Biochemist: The target is an RloB-like protein from Bacteroidota, possibly just one domain of it: MASRDIPLKIQQRLDKRKEKSIQRFNNYQEPKQTFLIICEGQNTEPDYFNGFKLGSAQVEAVGTGFNTVSLVNKAIDIKKKYSNKGRKFDQHWVVFDKDDFSAEDFNNAILIAVANGFKVAYSNQCFEYWFLLHFSAHEGHINRKRFEQLLNQHLGFAYSKDAGISSQMFNALLNTQETAIANADRIYHSFEKPHNPAIEESSTTVFQLVNELNKYL

The starting design is a 66-residue minibinder: NDDADEEQRELVRKLVEPFEEAVRDGDLDQMETIIDALMLLLGRRPSDDVEKIIRKVQEIYERARQ

A model of the two together, with the target as the first chain:
Amino acid sequence: MASRDIPLKIQQRLDKRKEKSIQRFNNYQEPKQTFLIICEGQNTEPDYFNGFKLGSAQVEAVGTGFNTVSLVNKAIDIKKKYSNKGRKFDQHWVVFDKDDFSAEDFNNAILIAVANGFKVAYSNQCFEYWFLLHFSAHEGHINRKRFEQLLNQHLGFAYSKDAGISSQMFNALLNTQETAIANADRIYHSFEKPHNPAIEESSTTVFQLVNELNKYL
Amino acid sequence: NDDADEEQRELVRKLVEPFEEAVRDGDLDQMETIIDALMLLLGRRPSDDVEKIIRKVQEIYERARQ
Repeated sequence: MASRDIPLKIQQRLDKRKEKSIQRFNNYQEPKQTFLIICEGQNTEPDYFNGFKLGSAQVEAVGTGFNTVSLVNKAIDIKKKYSNKGRKFDQHWVVFDKDDFSAEDFNNAILIAVANGFKVAYSNQCFEYWFLLHFSAHEGHINRKRFEQLLNQHLGFAYSKDAGISSQMFNALLNTQETAIANADRIYHSFEKPHNPAIEESSTTVFQLVNELNKYL
Repeated sequence: NDDADEEQRELVRKLVEPFEEAVRDGDLDQMETIIDALMLLLGRRPSDDVEKIIRKVQEIYERARQ
């Protein structure tokens, strides 16, 4: 009985993705929206975002191992590298965490990214908060070790950043993605404006990137 | 100091085109992100030309929200 609790809207998304796959096999042509997503993490973030297999969109999610300002500088270089090879994208995103970086470093990374035509999906304190929001509307501080413990409790398998596990996260979370979006959106808008991302713990704007990706399901 | 002010002015000038693109795209989230970043700079006593740019950006954003 529990295996049949997938919300109807999520099932409709799955059905639409299958339908789009069939259309591509039949040489159906629709305008594509292409995304370059430059990530701090080498497995977790890029594996999750590459899970968006969209019929009318292409996703190139790249893990770098760089952070804050160094990640943004790397993202600018990667965009230029693709452009020099004749490949351009409709949207350019950077994905990074507050972690232990100073408020100045974190906020400056956001500023430099937007000044160079990137959109930012940040998480304070870490990207795994986006995963947690699929199961819990947690607010306020939570430390990094606790994120992994809570994820294990909800996933039904041991969470890790290893590629074998990270590749499973998109599918494991798909049926609760609407809940995560609603949680993240509400929490983000509960903070005082203008936003100061570095002091808004816990929060994430990953839902904004997911919303953009979902436009092409 | 003057070097920091010039770096701030350069960053703000670089935001004009990204902001105009966000307006053309109707991307309210990106417009807000740019405005929030600009407002954080105000806490550092922006120059007159930086303040004028920020005020104009806010005016455009408010109009776009309506």

Structural biologist: Every structure here is computed, and every verdict on binding is a prediction from those models, not a measurement.

Biochemist: Does L11I+K14P+L15I improve binding to the target?

Structural biologist: No, predicted binding is far worse. Residues numbered above 100 are the target's, and the rest are the binder's. L11 rests on L111 and L15 on L111, V114 and A115, whereas I11 only grazes N108 and I15 keeps just A115. P14 meets I112 in a different pose. Proline and beta-branched isoleucine may unsettle helix 1, but their effects can't be separated.

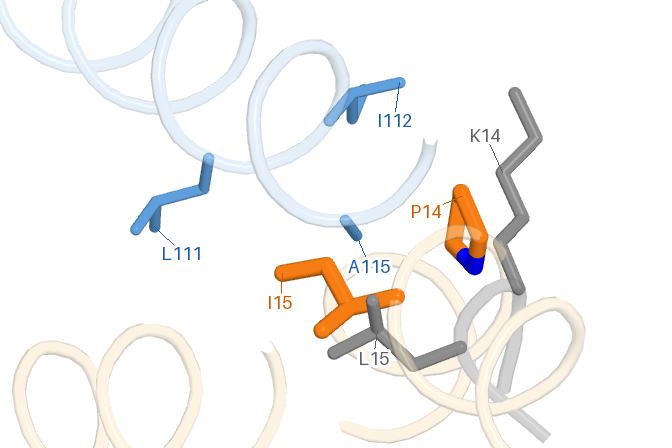
L15I and K14P near target L111, I112 and A115, with the old binder laid onto the new pose, old side chains gray, new ones orange and target residues blue. These views use one predicted model apiece and draw its polar contacts as dashes; only those that persist from model to model count as bonds in the text.

Biochemist: Does L15Y+D27W give better affinity than the starting design has?

Structural biologist: No, much poorer predicted affinity. Y15 keeps V114 and A115 but loses L111. In the loop, W27 lies against K119 and E212, giving up aspartate's salt bridge to K119. The binder shifts, losing Q30's hydrogen bond to the F118 backbone and I34's contact with V114. Either bulky ring could be responsible.

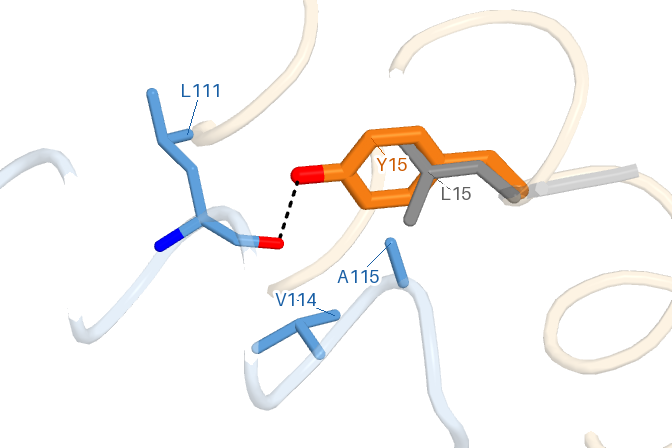
L15Y near target L111, V114 and A115, with the old binder laid onto the new pose.

Biochemist: Does K14M+D29Y favour binding or disfavour it?

Structural biologist: The prediction favours it, and this becomes the baseline. K14 only brushes A115 and N116, while M14 settles on A115. In helix 2, Y29 touches Q208 as aspartate does, and L40 gains P194. Both changes replace a charge with a more hydrophobic side chain, which plausibly buries better, though neither can take the credit alone.

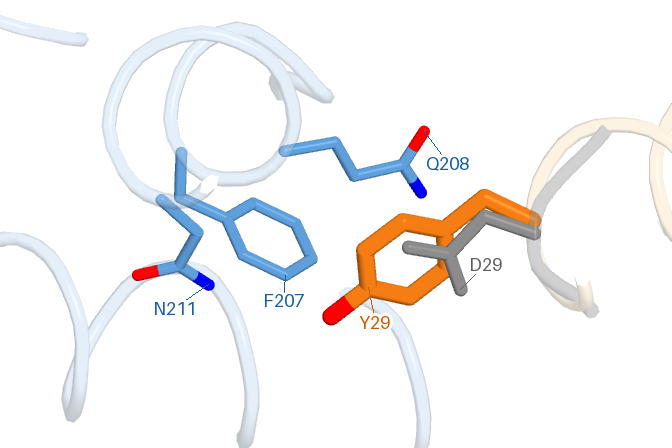
D29Y beside target F207, Q208 and N211.

Biochemist: Does E32Q improve binding?

Structural biologist: Yes, in the model, so it joins the baseline. E32 in helix 2 has a hydrogen bond to Y188 and a salt bridge to K193; neutral Q32 simply rests against K193 and H195. Meanwhile, Y29 gains a hydrogen bond to D185 and contacts with Y188 and H189. That better-seated tyrosine may outweigh the losses, which include P18 on A115 and L40 on P194.

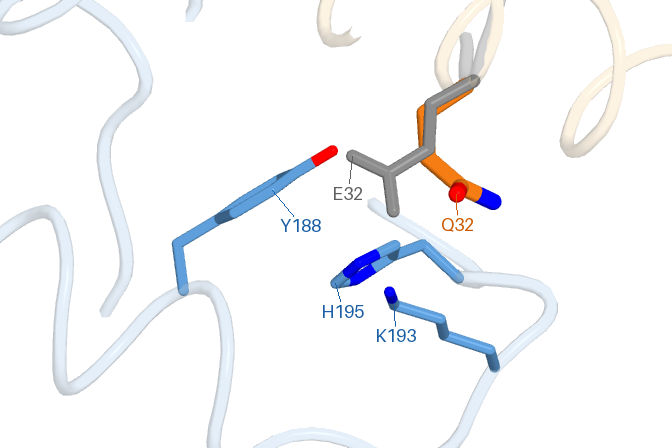
E32Q beside target Y188, K193 and H195.

Biochemist: Does L40M give better affinity than the baseline has?

Structural biologist: No, the computed affinity is poorer. L40 in helix 2 touches N107 and N196, but M40 keeps only N107, and L11 loses a contact with I112. Branched leucine probably fits here better than the slimmer, more flexible methionine.

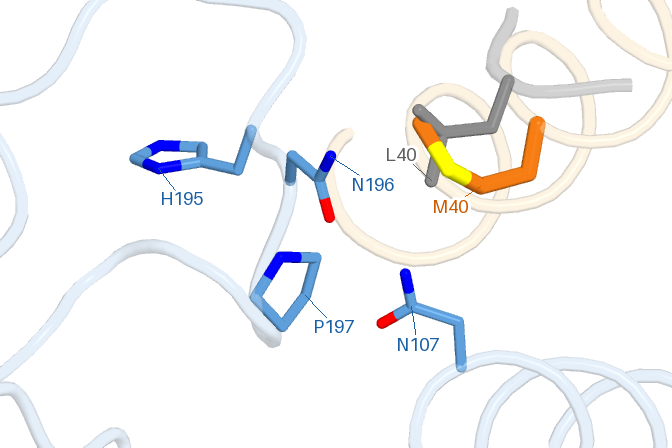
L40M near target N107, H195, N196 and P197.

Biochemist: Is Q32E+I34V+D36S favourable or unfavourable for binding?

Structural biologist: Favourable, by prediction, and all three changes carry forward. The restored E32 trades contacts with K193 and H195 for a hydrogen bond to Y188. V34 only skims V114, where isoleucine sits firmly. S36 keeps aspartate's hydrogen bond to the H195 backbone without its packing on P194 and H195.

The pose shifts: P18 gains V114, L40 exchanges N196 for N108 and L111, and L11 leaves I112. Smaller side chains may let helix 2 settle better, but no single change is isolated.

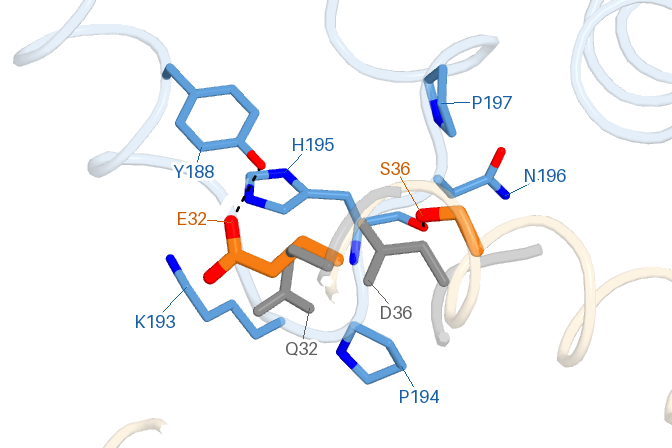
Q32E and D36S near target Y188, K193, P194 and H195.

Biochemist: Does M39H+L40M improve binding?

Structural biologist: No, it makes predicted binding worse. H39 touches P194, as methionine does. M40 keeps N107 and L111, loses N108 and adds I110 and P197. Elsewhere, E32 meets K193, but D27 comes near the target's E212, and those like charges may repel. Reaching more residues need not mean fitting better.

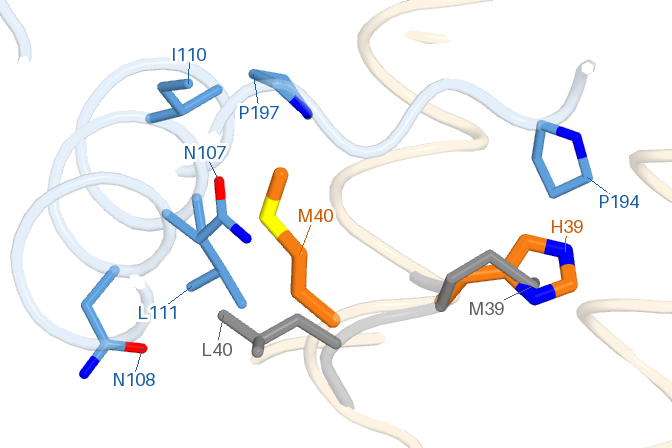
L40M and M39H near target N107, N108, I110, L111, P194 and P197.

Biochemist: Does L15V+E32M+V34N give better affinity than the baseline has?

Structural biologist: No, it is expected to be far poorer. No reliable pose emerges, so I can't describe new contacts. Valine shortens the side chain covering V114 and A115, methionine cannot replace E32's hydrogen bond to Y188, and asparagine brings a polar group near V114. Any of these could contribute.

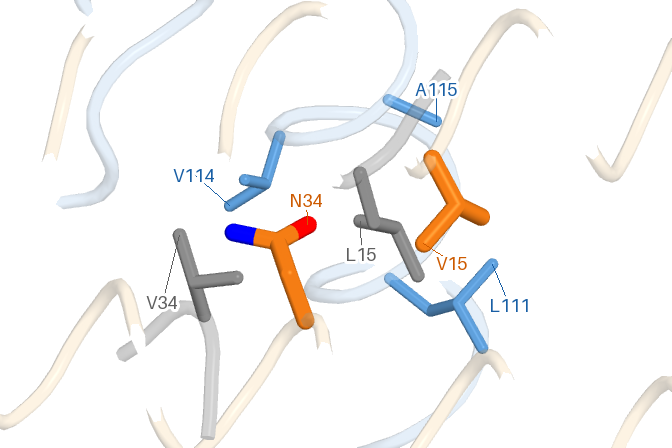
L15V and V34N near target L111, V114 and A115, with the variant laid onto the earlier design's pose.

Biochemist: Does N1S+A37L+E59A favour binding or disfavour it?

Structural biologist: The model disfavours it. Neither position 1, at the terminus, nor 59, in helix 3, has a steady target contact before or after. In helix 2, A37 touches L111, and L37 extends to I110 and V114 too. But the binder shifts, and L40 loses N108 and L111. The larger residue may displace its neighbour, though the distant changes could also matter.

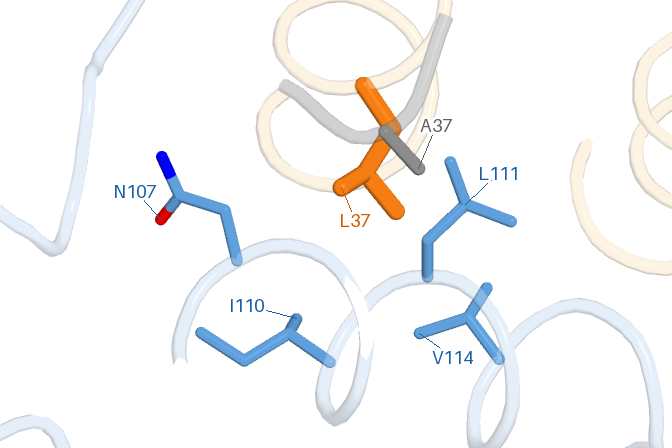
A37L beside target N107, I110, L111 and V114.

Biochemist: Does P18Q+A37L improve binding?

Structural biologist: No, it's roughly neutral in the prediction, so the baseline stays. In helix 1, Q18 touches A115 instead of proline's V114. L37 again covers I110, L111 and V114, while L40 again loses N108 and L111. In the shifted pose, E32 swaps its Y188 hydrogen bond for contact with K193, and S36 rests on P194 and H195. Gains and losses seem to cancel.

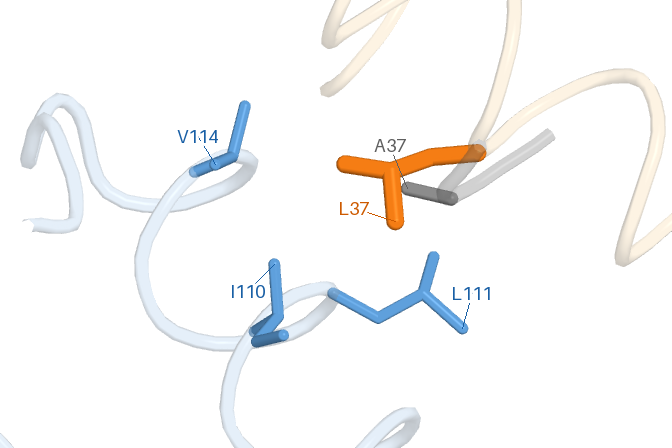
A37L beside target I110, L111 and V114.

Biochemist: Does E32R+M39D give better affinity than the baseline has?

Structural biologist: No, much poorer modelled affinity, with a different pose. R32 loses the hydrogen bond to Y188 and finds no steady partner, while D39 still touches P194. A positive charge may be unwelcome near K193, and a carboxylate probably suits the proline ring less well than methionine does.

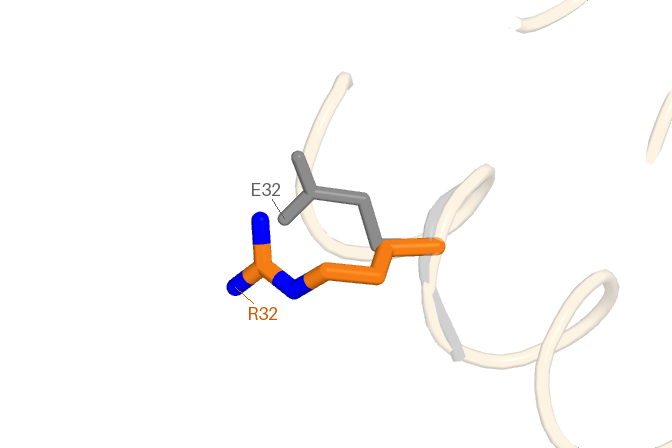
E32R with the old binder laid onto the new pose and no target residue close enough to draw.

Biochemist: Does M39H by itself favour binding or disfavour it?

Structural biologist: It disfavours predicted binding. Both side chains touch P194; E32 gains K193 and Q30 loses K119. Those differences explain little, but a flexible, nonpolar methionine may cover proline better than a polar ring. This change could also account for some of the loss with M39H+L40M.

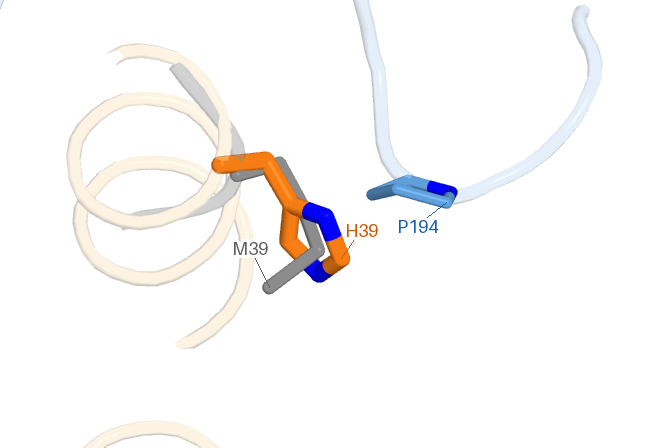
M39H beside target P194, with the old binder laid onto the new pose.

Biochemist: Does L15F+S36Y+L41F improve binding?

Structural biologist: No, the computed binding is far worse. F15 touches L111 instead of V114 and A115, and F41 in helix 2 keeps leucine's contact with L111. Y36 gives up the H195 backbone, hydrogen bonding to N107 and N196 and reaching I110 and P197. The pose shifts, pulling P18 off V114 and L40 off N108 and L111, and D27 nears E212. Together, the rings are probably too bulky.

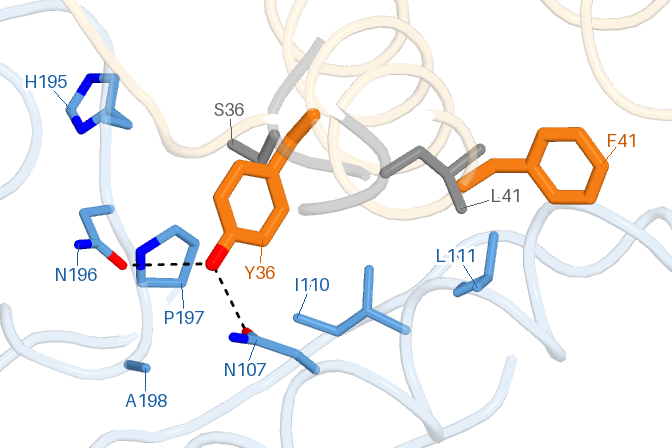
S36Y and L41F near target N107, I110, L111, N196 and P197.

Biochemist: Does L15E give better affinity than the baseline has?

Structural biologist: No, far poorer predicted affinity. L15 covers V114 and A115, whereas E15 keeps only A115, and L40 loses N108 and L111. Burying a carboxylate against nonpolar side chains costs it water without supplying a partner, which likely explains the drop.

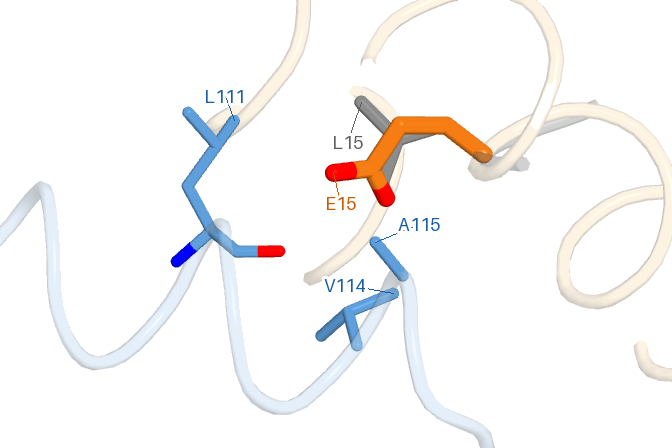
L15E beside target L111, V114 and A115.

Biochemist: Is L41M favourable or unfavourable for binding?

Structural biologist: Strongly unfavourable, according to the model. L41 rests on L111, but M41 has no steady target contact. L40 also loses N108 and L111, although S36 gains packing on H195. Hydrophobicity alone seems insufficient; leucine's shape may help seat this part of helix 2.

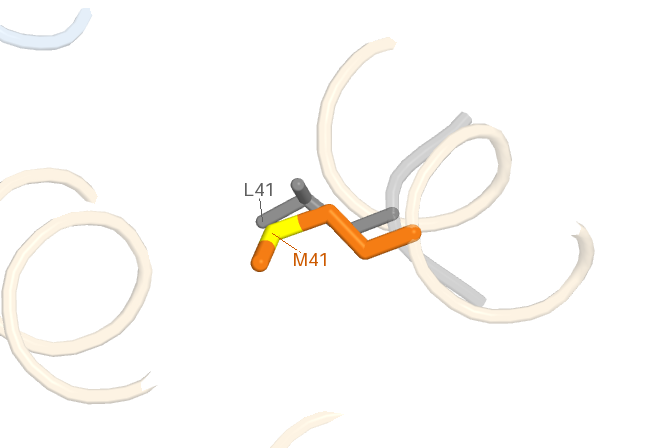
L41M with the old binder laid onto the new pose and no target residue close enough to draw.

Biochemist: Does M14Y+T33L+Y61D improve binding?

Structural biologist: No, binding is predicted to be much worse. Y14 keeps methionine's contact with A115. T33 in helix 2 just grazes I110 and V114, while L33 presses on I110 and V120. In helix 3, D61 loses tyrosine's faint contact with K193. As the pose shifts, Y29 leaves D185, H189 and F207 and hydrogen bonds to T205 and the V120 backbone. Dislodging it may be the cost, but I can't single out one change.

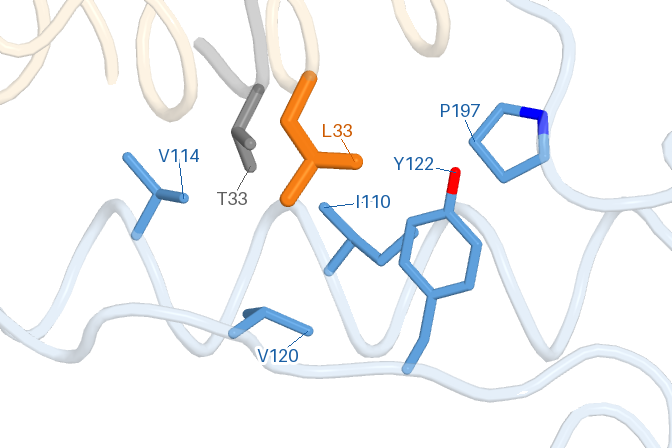
T33L near target I110, V114, V120, Y122 and P197.

Biochemist: Does V23A+Y61F+R65Q give better affinity than the baseline has?

Structural biologist: No, expected affinity is far poorer. Position 23 in helix 1 has no steady target contact either way. Y61 and R65 in helix 3 only brush K193, and their replacements lose even that. The pose shifts and L40 leaves N108. These contacts don't explain so large a drop; the binder's own packing may be affected.

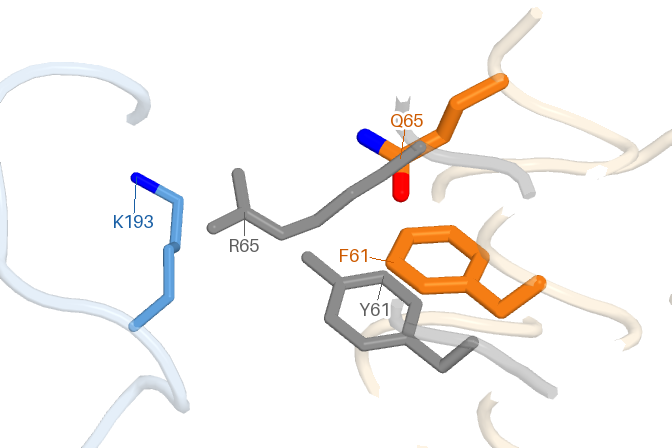
R65Q and Y61F near target K193.

Biochemist: Does M14W+S36T favour binding or disfavour it?

Structural biologist: The prediction strongly disfavours it. W14 still touches A115. T36 rests on H195 and P197 but lacks serine's hydrogen bond to the H195 backbone. The binder shifts: L15 gains L111, but L40 loses N108 and L111, R44 loses its hydrogen bond to N108, and D27 approaches E212. Threonine's extra methyl or tryptophan's bulk could be responsible.

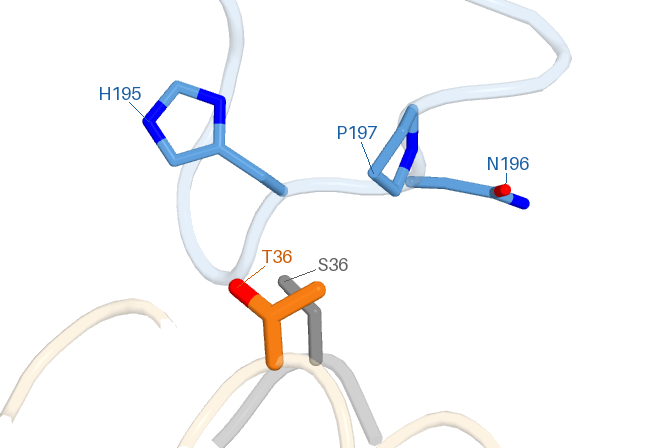
S36T beside target H195, N196 and P197.

Biochemist: Which design comes out best overall?

Structural biologist: The one carrying K14M+D29Y+I34V+D36S, with position 32 back at glutamate. Its modelled interface is confident, and its predicted binding is far better than the starting design's.

Its sequence is: NDDADEEQRELVRMLVEPFEEAVRDGDLYQMETVISALMLLLGRRPSDDVEKIIRKVQEIYERARQ

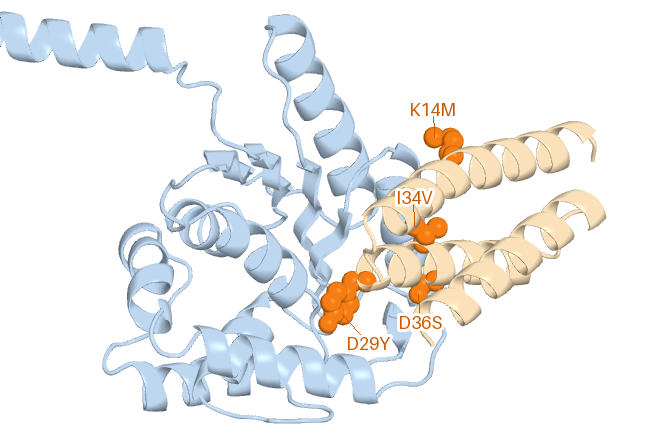
The final complex, with the target pale blue, the binder pale orange and side chains that differ from the start shown as orange spheres.

Biochemist: What does this target want from a binder?

Structural biologist: The predictions favour closely fitted nonpolar side chains on the target helix bearing L111, V114 and A115. The binder supplies L11, M14, L15 and P18 from helix 1, and A37, L40 and L41 from helix 2. Leucine is preferred at 15, 40 and 41, where single changes all lower predicted binding.

Around that patch, they favour tyrosine at 29, reaching D185, Y188, H189, F207 and Q208, and methionine at 39 against P194. A small residue at 36 bonds to the H195 backbone, while D27 pairs with K119 and R44 bonds to N108. Position 32 accepts glutamate or glutamine, depending on its surroundings.

They argue against a charge at 15, histidine at 39, and methionine at 40 or 41. With less certainty, since these changes come in groups, they also discourage proline at 14, arginine at 32, and bulky rings at 14, 15 or 36. Extra contacts offer little when they unseat the existing ones.